The target is a DNA-binding helix-turn-helix protein.

Target sequence: MQNIVEFIKEEMSNRGMTYDLLAEKAGTTRQNLWTKLNKNTRPNFETVRKILAALDYDLVVEKKKGAADPGEKEIADFFASTDEEQVSYECVQALFSTMGYSLELKTHKNEENVKQGIDNY

Starting minibinder: DERIVIDVEDAIKRIAKFFKRKGMRRYAYLFLIFVADDEDDLEDAMADFDDDDRDEVKRLFRRFRRR

This is the structural model for those sequences.
Amino acid sequence: MQNIVEFIKEEMSNRGMTYDLLAEKAGTTRQNLWTKLNKNTRPNFETVRKILAALDYDLVVEKKKGAADPGEKEIADFFASTDEEQVSYECVQALFSTMGYSLELKTHKNEENVKQGIDNY
Amino acid sequence: DERIVIDVEDAIKRIAKFFKRKGMRRYAYLFLIFVADDEDDLEDAMADFDDDDRDEVKRLFRRFRRR
Repeated sequence: MQNIVEFIKEEMSNRGMTYDLLAEKAGTTRQNLWTKLNKNTRPNFETVRKILAALDYDLVVEKKKGAADPGEKEIADFFASTDEEQVSYECVQALFSTMGYSLELKTHKNEENVKQGIDNY
Repeated sequence: DERIVIDVEDAIKRIAKFFKRKGMRRYAYLFLIFVADDEDDLEDAMADFDDDDRDEVKRLFRRFRRR
């Protein structure tokens, strides 16, 4: 998922969710939410996490058992290539991937967290 | 393929601890700066840090946010 703001907007559209309702669920104002999604094209990790939680998505992290730790060179190369102006959700997502983790979206609200094997879609 | 599912907060602590254990303290600082929304979030994430580490992270955070 390359652009989390586009994903959020698609989810709002698919659900018919207004900025008023999403802002209420996220504990913010309509104006603040609108600004984050329309004027701040690269919102930070915590902002995105709060909005996703209001859309009933939880962020979880997965790691393959026994996966090797990343080398110092891989880590150094990531930070050397990071533009400090790109402190964004996608930057954090890439950092997790560099460290051998996978940042995943899981639906929070329904029985999918409990009945993962029953929901076959 | 077996996979371990980890809470985001636990993963953040593991990564920061990994950087510190490997002597890569600056990367631990930068990582925490990337995941925090403001200095209050930063303080919460630094619960296991000593005073020197806390001071350095706050200094870097303010530097990065002056833009």

All structures and binding outcomes here are computational predictions, and none has been measured in an experiment.

## Variant 1

Our first swaps in the binder, E2L+I12L+F31L, rank far lower than the starting design, which remains the reference for comparison. Binder E2 has a backbone hydrogen bond and a salt bridge with target K65, and leucine cannot supply the charge. In the binder's first two helices, I12 grazes target F96 and F31 rests on target L95. The variant cannot be placed reliably, so we cannot tell which swap matters.

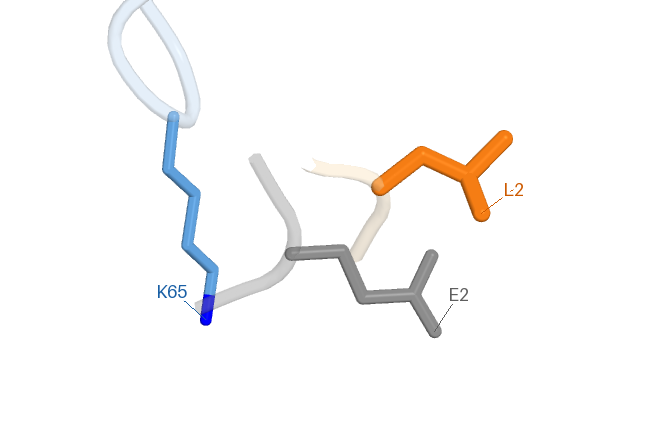
E2L beside target K65, with the old side chain in gray, the new one in orange and the target's residues in blue. Here and below, any dashes link polar atoms that lie close in one sampled model; the text counts only contacts that most of the models share.

## Variant 2

I4V+F31H+R67Q is predicted to bind much more weakly. I4, in the binder's strand, hydrogen-bonds to target K63 through its backbone, which valine could also do. Histidine puts a polar ring where F31 meets target L95, and glutamine removes the charge that pairs R67 with target E85. With no dependable model of the complex, the cause stays open.

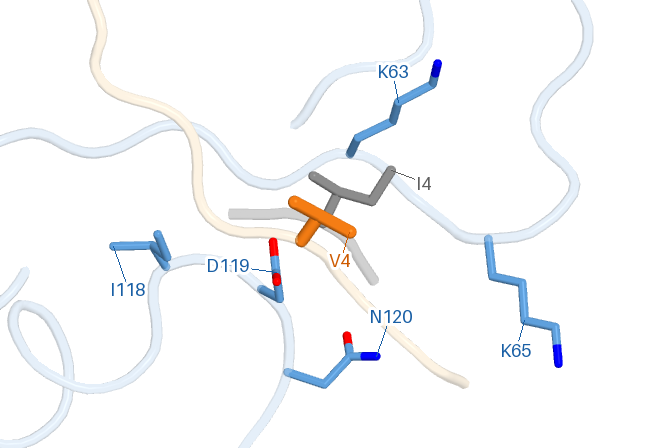
I4V with target K63, K65 and I118 to N120.

## Variant 3

With A11L+F34H+R67M, we expect the swaps to hurt badly. Binder A11 sits against target V61, where leucine may be too large. F34, in the second helix, nestles among target F79, T82, V87, C91 and L95, a mostly nonpolar patch that probably suits histidine poorly. R67 again loses its charge. These remain inferences, since the variant's position is uncertain.

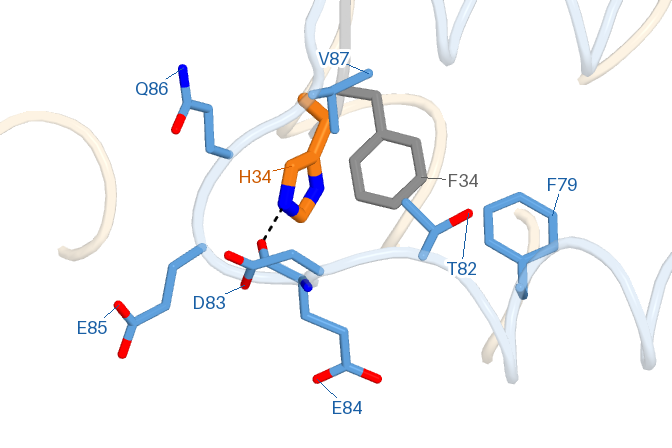
F34H among target F79 and T82 to V87.

## Variant 4

R3A+F19V ranks far below the reference. Binder R3 forms a salt bridge with target E62 and lies along K64, whereas alanine merely touches E62. F19, in the first helix, reaches target I75, F79 and M99, and valine keeps only M99, so it seems too short for this hydrophobic surface. Binder E2 also stops leaning on target K65.

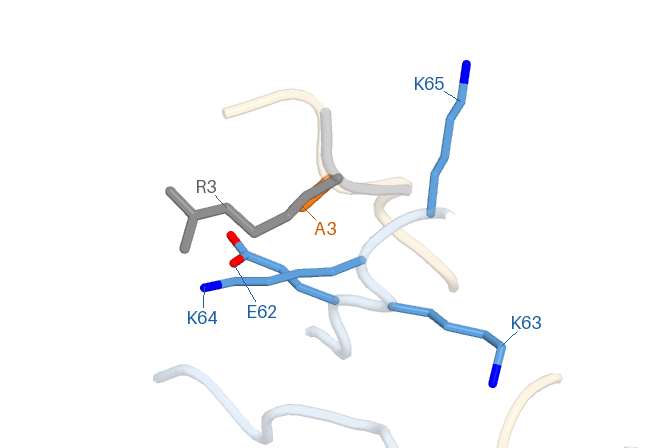
R3A alongside target E62 to K65.

## Variant 5

E2Q+R3T+F19H is predicted to diminish binding. Binder Q2 keeps the backbone bond to target K65 but loses the salt bridge, and T3 touches target E62 without pairing charges. H19 finds no steady partner, suggesting that a polar ring fits this greasy spot poorly. Gains elsewhere, including a salt bridge from binder R21 to target D69, do not make up the difference.

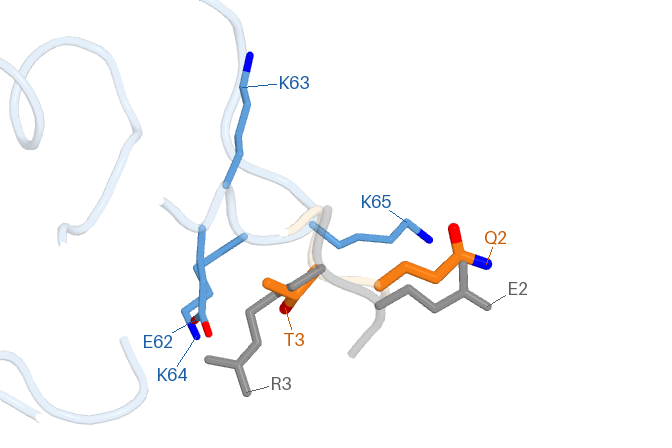
R3T and E2Q next to target E62 to K65.

## Variant 6

For A11Q+I33L, the prediction is much weaker binding. Binder I33 only brushes target V87, and leucine is a conservative replacement. Glutamine brings a longer, polar side chain to the place where A11 meets target V61. Crowding there is plausible, but the model yields no trustworthy arrangement to check.

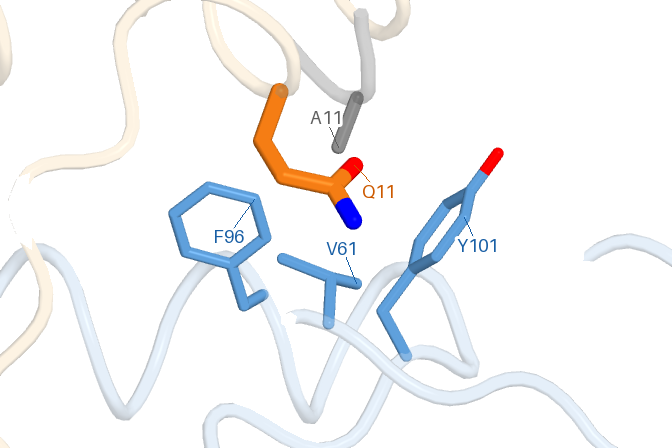
A11Q near target V61, F96 and Y101, with the variant laid onto the earlier design's pose.

## Variant 7

E2F+A36F is expected to hurt considerably. Both swaps put large aromatic rings into binder loops. One removes the charge facing target K65, and the other replaces an alanine that scarcely reaches target N44. The complex is too uncertain to show where either ring goes.

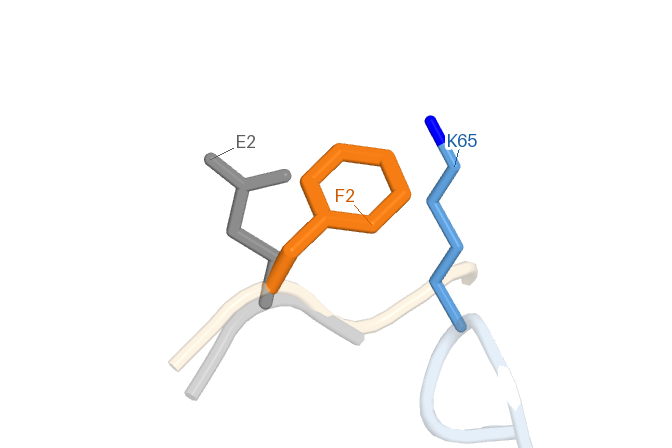
E2F beside target K65.

## Variant 8

A steep drop in rank follows R3A+Y27R. Alanine again gives up the salt bridge to target E62. Y27, in the binder's second helix, covers target I75, A76 and F79, and arginine would bring a charge onto that nonpolar surface. Either could be costly, and no reliable structure emerges to separate them.

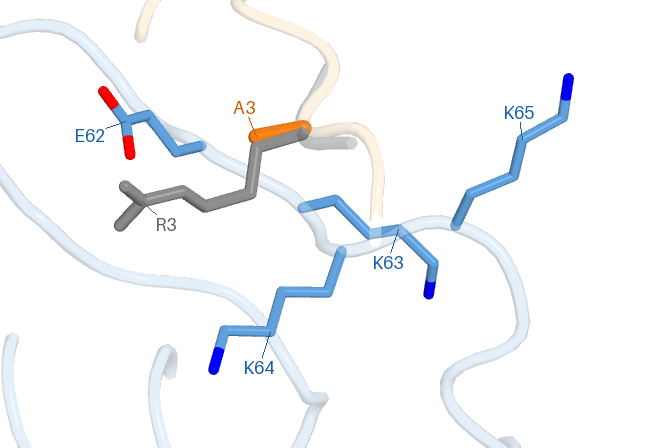
R3A facing target E62 to K65.

## Variant 9

R3Y+I4E is predicted to bind more tightly and becomes the new reference. Binder Y3 trades the salt bridge with target E62 for contact with K63 and K64, so that bridge is apparently dispensable. E4 keeps the backbone bond to target K63. Its negative charge may suit this lysine-rich stretch, although no new salt bridge appears and neither swap is tested alone.

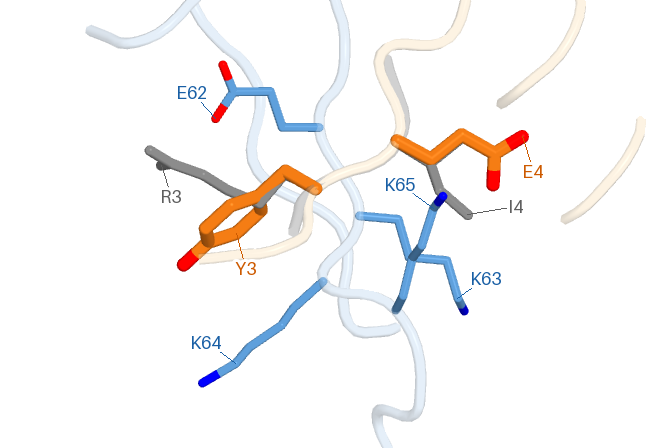
R3Y and I4E along target E62 to K65.

## Variant 10

Next, I6Y+Y27I+F64M is predicted to diminish binding sharply. Binder I6 shares a backbone bond with target V61 and leans on Y101, where tyrosine may not fit. Isoleucine removes the broad ring of Y27 from the target's I75 patch, while methionine replaces F64, in the fourth helix, beside target E84. The variant has no clear placement, leaving these explanations untested.

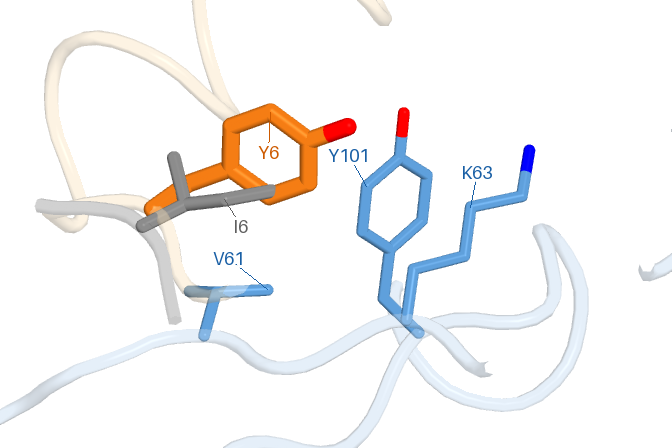
I6Y with target V61, K63 and Y101.

## Variant 11

E4R+I12F+R67Y ranks much lower. Arginine reverses the binder's charge near target K63 and K65, which could be repulsive. Phenylalanine adds bulk where I12 lightly meets target F45 and F96, and tyrosine cannot keep R67's salt bridge to target E85. The model settles on no convincing complex.

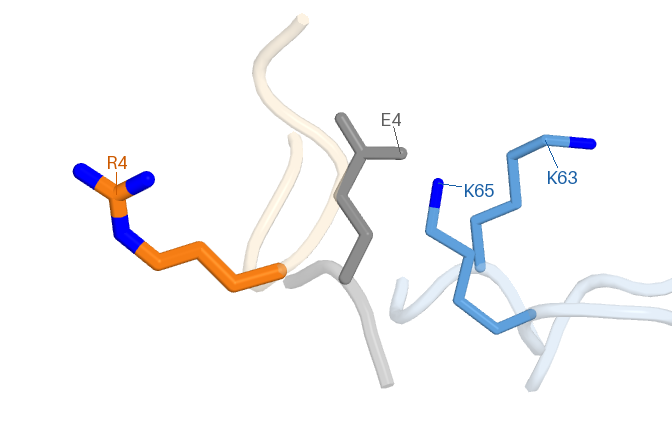
E4R near target K63 and K65.

## Variant 12

We expect Y3N+A11W to hurt a great deal. Asparagine offers less surface than Y3 to target K63 and K64, and tryptophan is enormous compared with the alanine against target V61. As with leucine and glutamine at binder position 11, the complex becomes uncertain. That pattern suggests a tight space, though each had companion swaps.

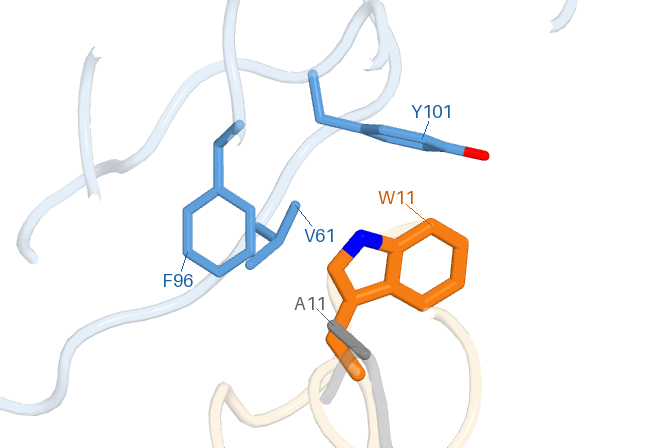
A11W among target V61, F96 and Y101.

## Variant 13

Y3R+F34L is predicted to bind far more weakly. Binder R3 regains its salt bridge to target E62 but sits near the like-charged K64. In the reference, F34 touches target F79, T82, V87 and L95, and leucine retains only V87. Binder F19 and F31 also slip off target F79 and F96, respectively. The large ring at 34 may help seat the neighboring side chains.

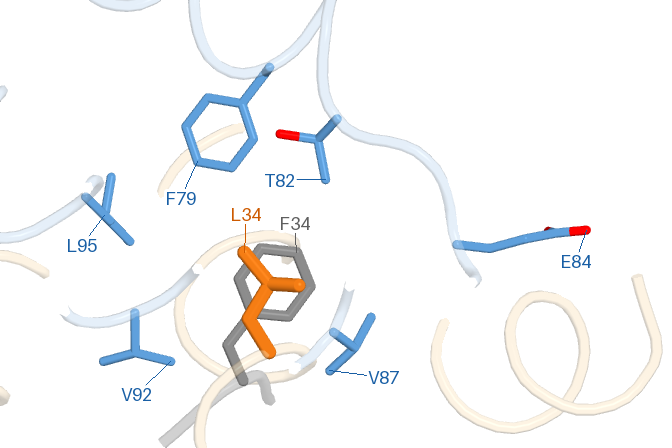
F34L with target F79, T82, E84, V87, V92 and L95.

## Variant 14

M24R+L30W ranks lower than the reference. In a binder loop, M24 touches target E72 and I75, and arginine makes a salt bridge with E72 while leaving I75. W30 reaches the same target residues as L30, F79 and E84, and binder F34 loses target L95. The new charge pair seems a poor trade for the hydrophobic contacts lost.

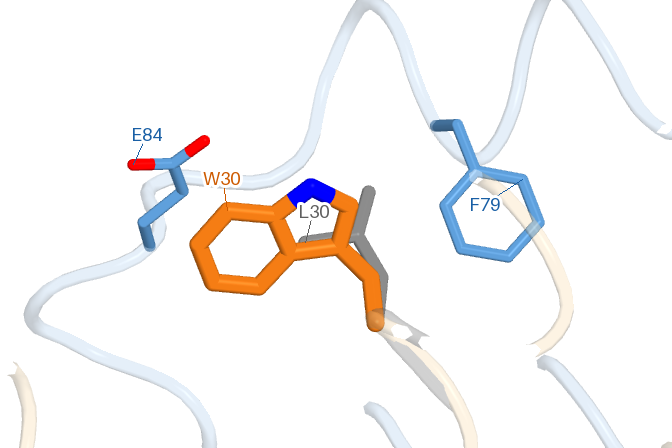
L30W against target F79 and E84.

## Variant 15

Y3R+F19L+F64L is predicted to boost binding, and we carry it forward as the reference. Binder L19 holds target I75 and M99, though not F79, so leucine appears to preserve more of this surface than valine or histidine. L64 still meets target E84, and R3 only skims the target's strand. Binder K22 gains contact and a salt bridge with target E72.

We cannot divide the credit, but finding Y3R here too makes F34L the likelier cause of variant 13's decline.

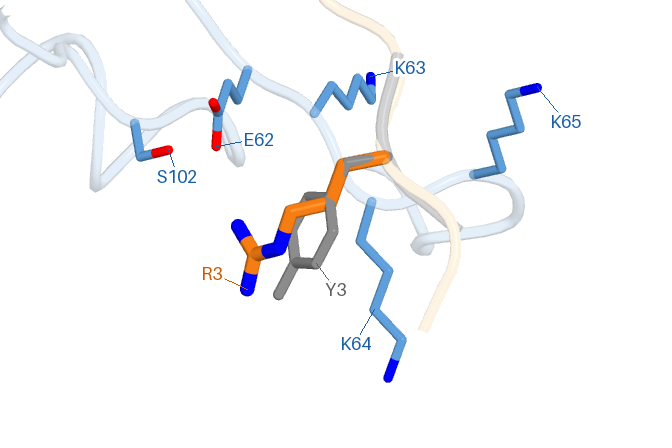
Y3R near target E62 to K65 and S102.

## Variant 16

D1S+F31N ranks higher and takes over as the reference. Serine gives up binder D1's salt bridge to target K64, and N31 keeps target L95 while losing F96. Those losses do not explain the result, but the surroundings shift. Binder I12, L19 and F34 gain contact with target F96, F79 and C91, respectively, while V8 leaves target V60 and F34 leaves E84.

Perhaps the helices settle better. Leucine and histidine at 31 came with other swaps, so we have no simple rule for that position.

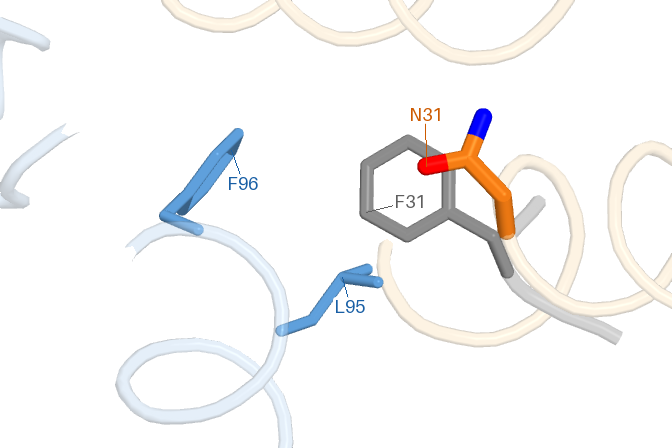
F31N beside target L95 and F96.

## Variant 17

V8A+E9V is predicted to diminish binding greatly, so the reference stands. Binder V8, in the first helix, contacts target F45, R49 and L59. Alanine keeps L59, adds a backbone bond to it and reaches F96, but loses F45 and R49. V9 touches target R49 without E9's salt bridge. Binder I6 and A11 also leave target Y101 and V61, suggesting that this end of the helix is reseated unfavorably.

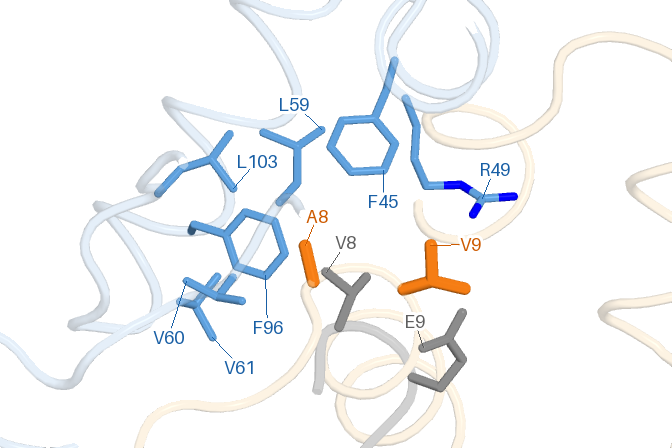
V8A and E9V with target F45, R49, L59 to V61, F96 and L103.

## The resulting binder

The best design is variant 16, which ranks far higher than the start and has a confidently predicted interface. It carries D1S+I4E+F19L+F31N+F64L, with position 3 back at arginine.

Final sequence: SEREVIDVEDAIKRIAKFLKRKGMRRYAYLNLIFVADDEDDLEDAMADFDDDDRDEVKRLFRRLRRR

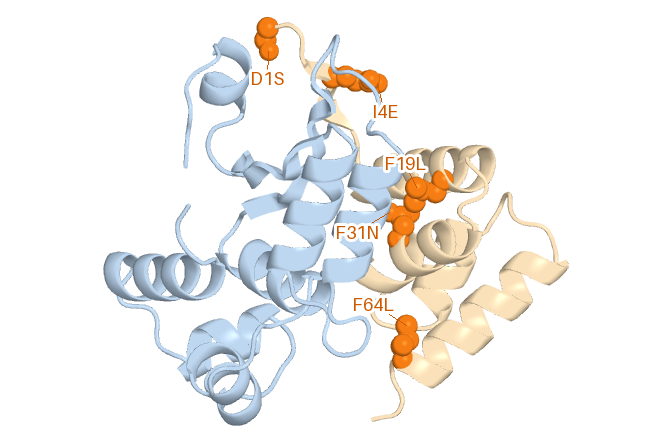
The whole final complex, with the target pale blue, the binder pale orange and the side chains that differ from the start as orange spheres.

## What this target wants

The predictions favor a binder strand paired with the target's, with backbone bonds from positions 2, 4 and 6 to target K65, K63 and V61. Glutamates at 2 and 4 plausibly suit the nearby lysines, and position 3 accepts arginine or tyrosine.

In the binder's first helix, they favor valine at 8 against target F45 and L59, an acid at 9 for target R49, and a small alanine at 11 against target V61. I12, I15 and L19 cover the hydrophobic surface running from target F96 and M99 to I75 and F79. Binder M24, Y27, L30, F34 and V35 extend that cover toward target V87 and V92, with rings preferred at 27 and 34. Position 31 tolerates asparagine. At the edge, binder R26 and D37 pair with target E84 and K50.

The modelled outcomes argue against bulk at binder position 11, a short or polar side chain at 19, removing the ring at 27 or 34, and exchanging hydrophobic contact for charge at 24. Because every variant combines swaps, these preferences for individual positions remain inferences.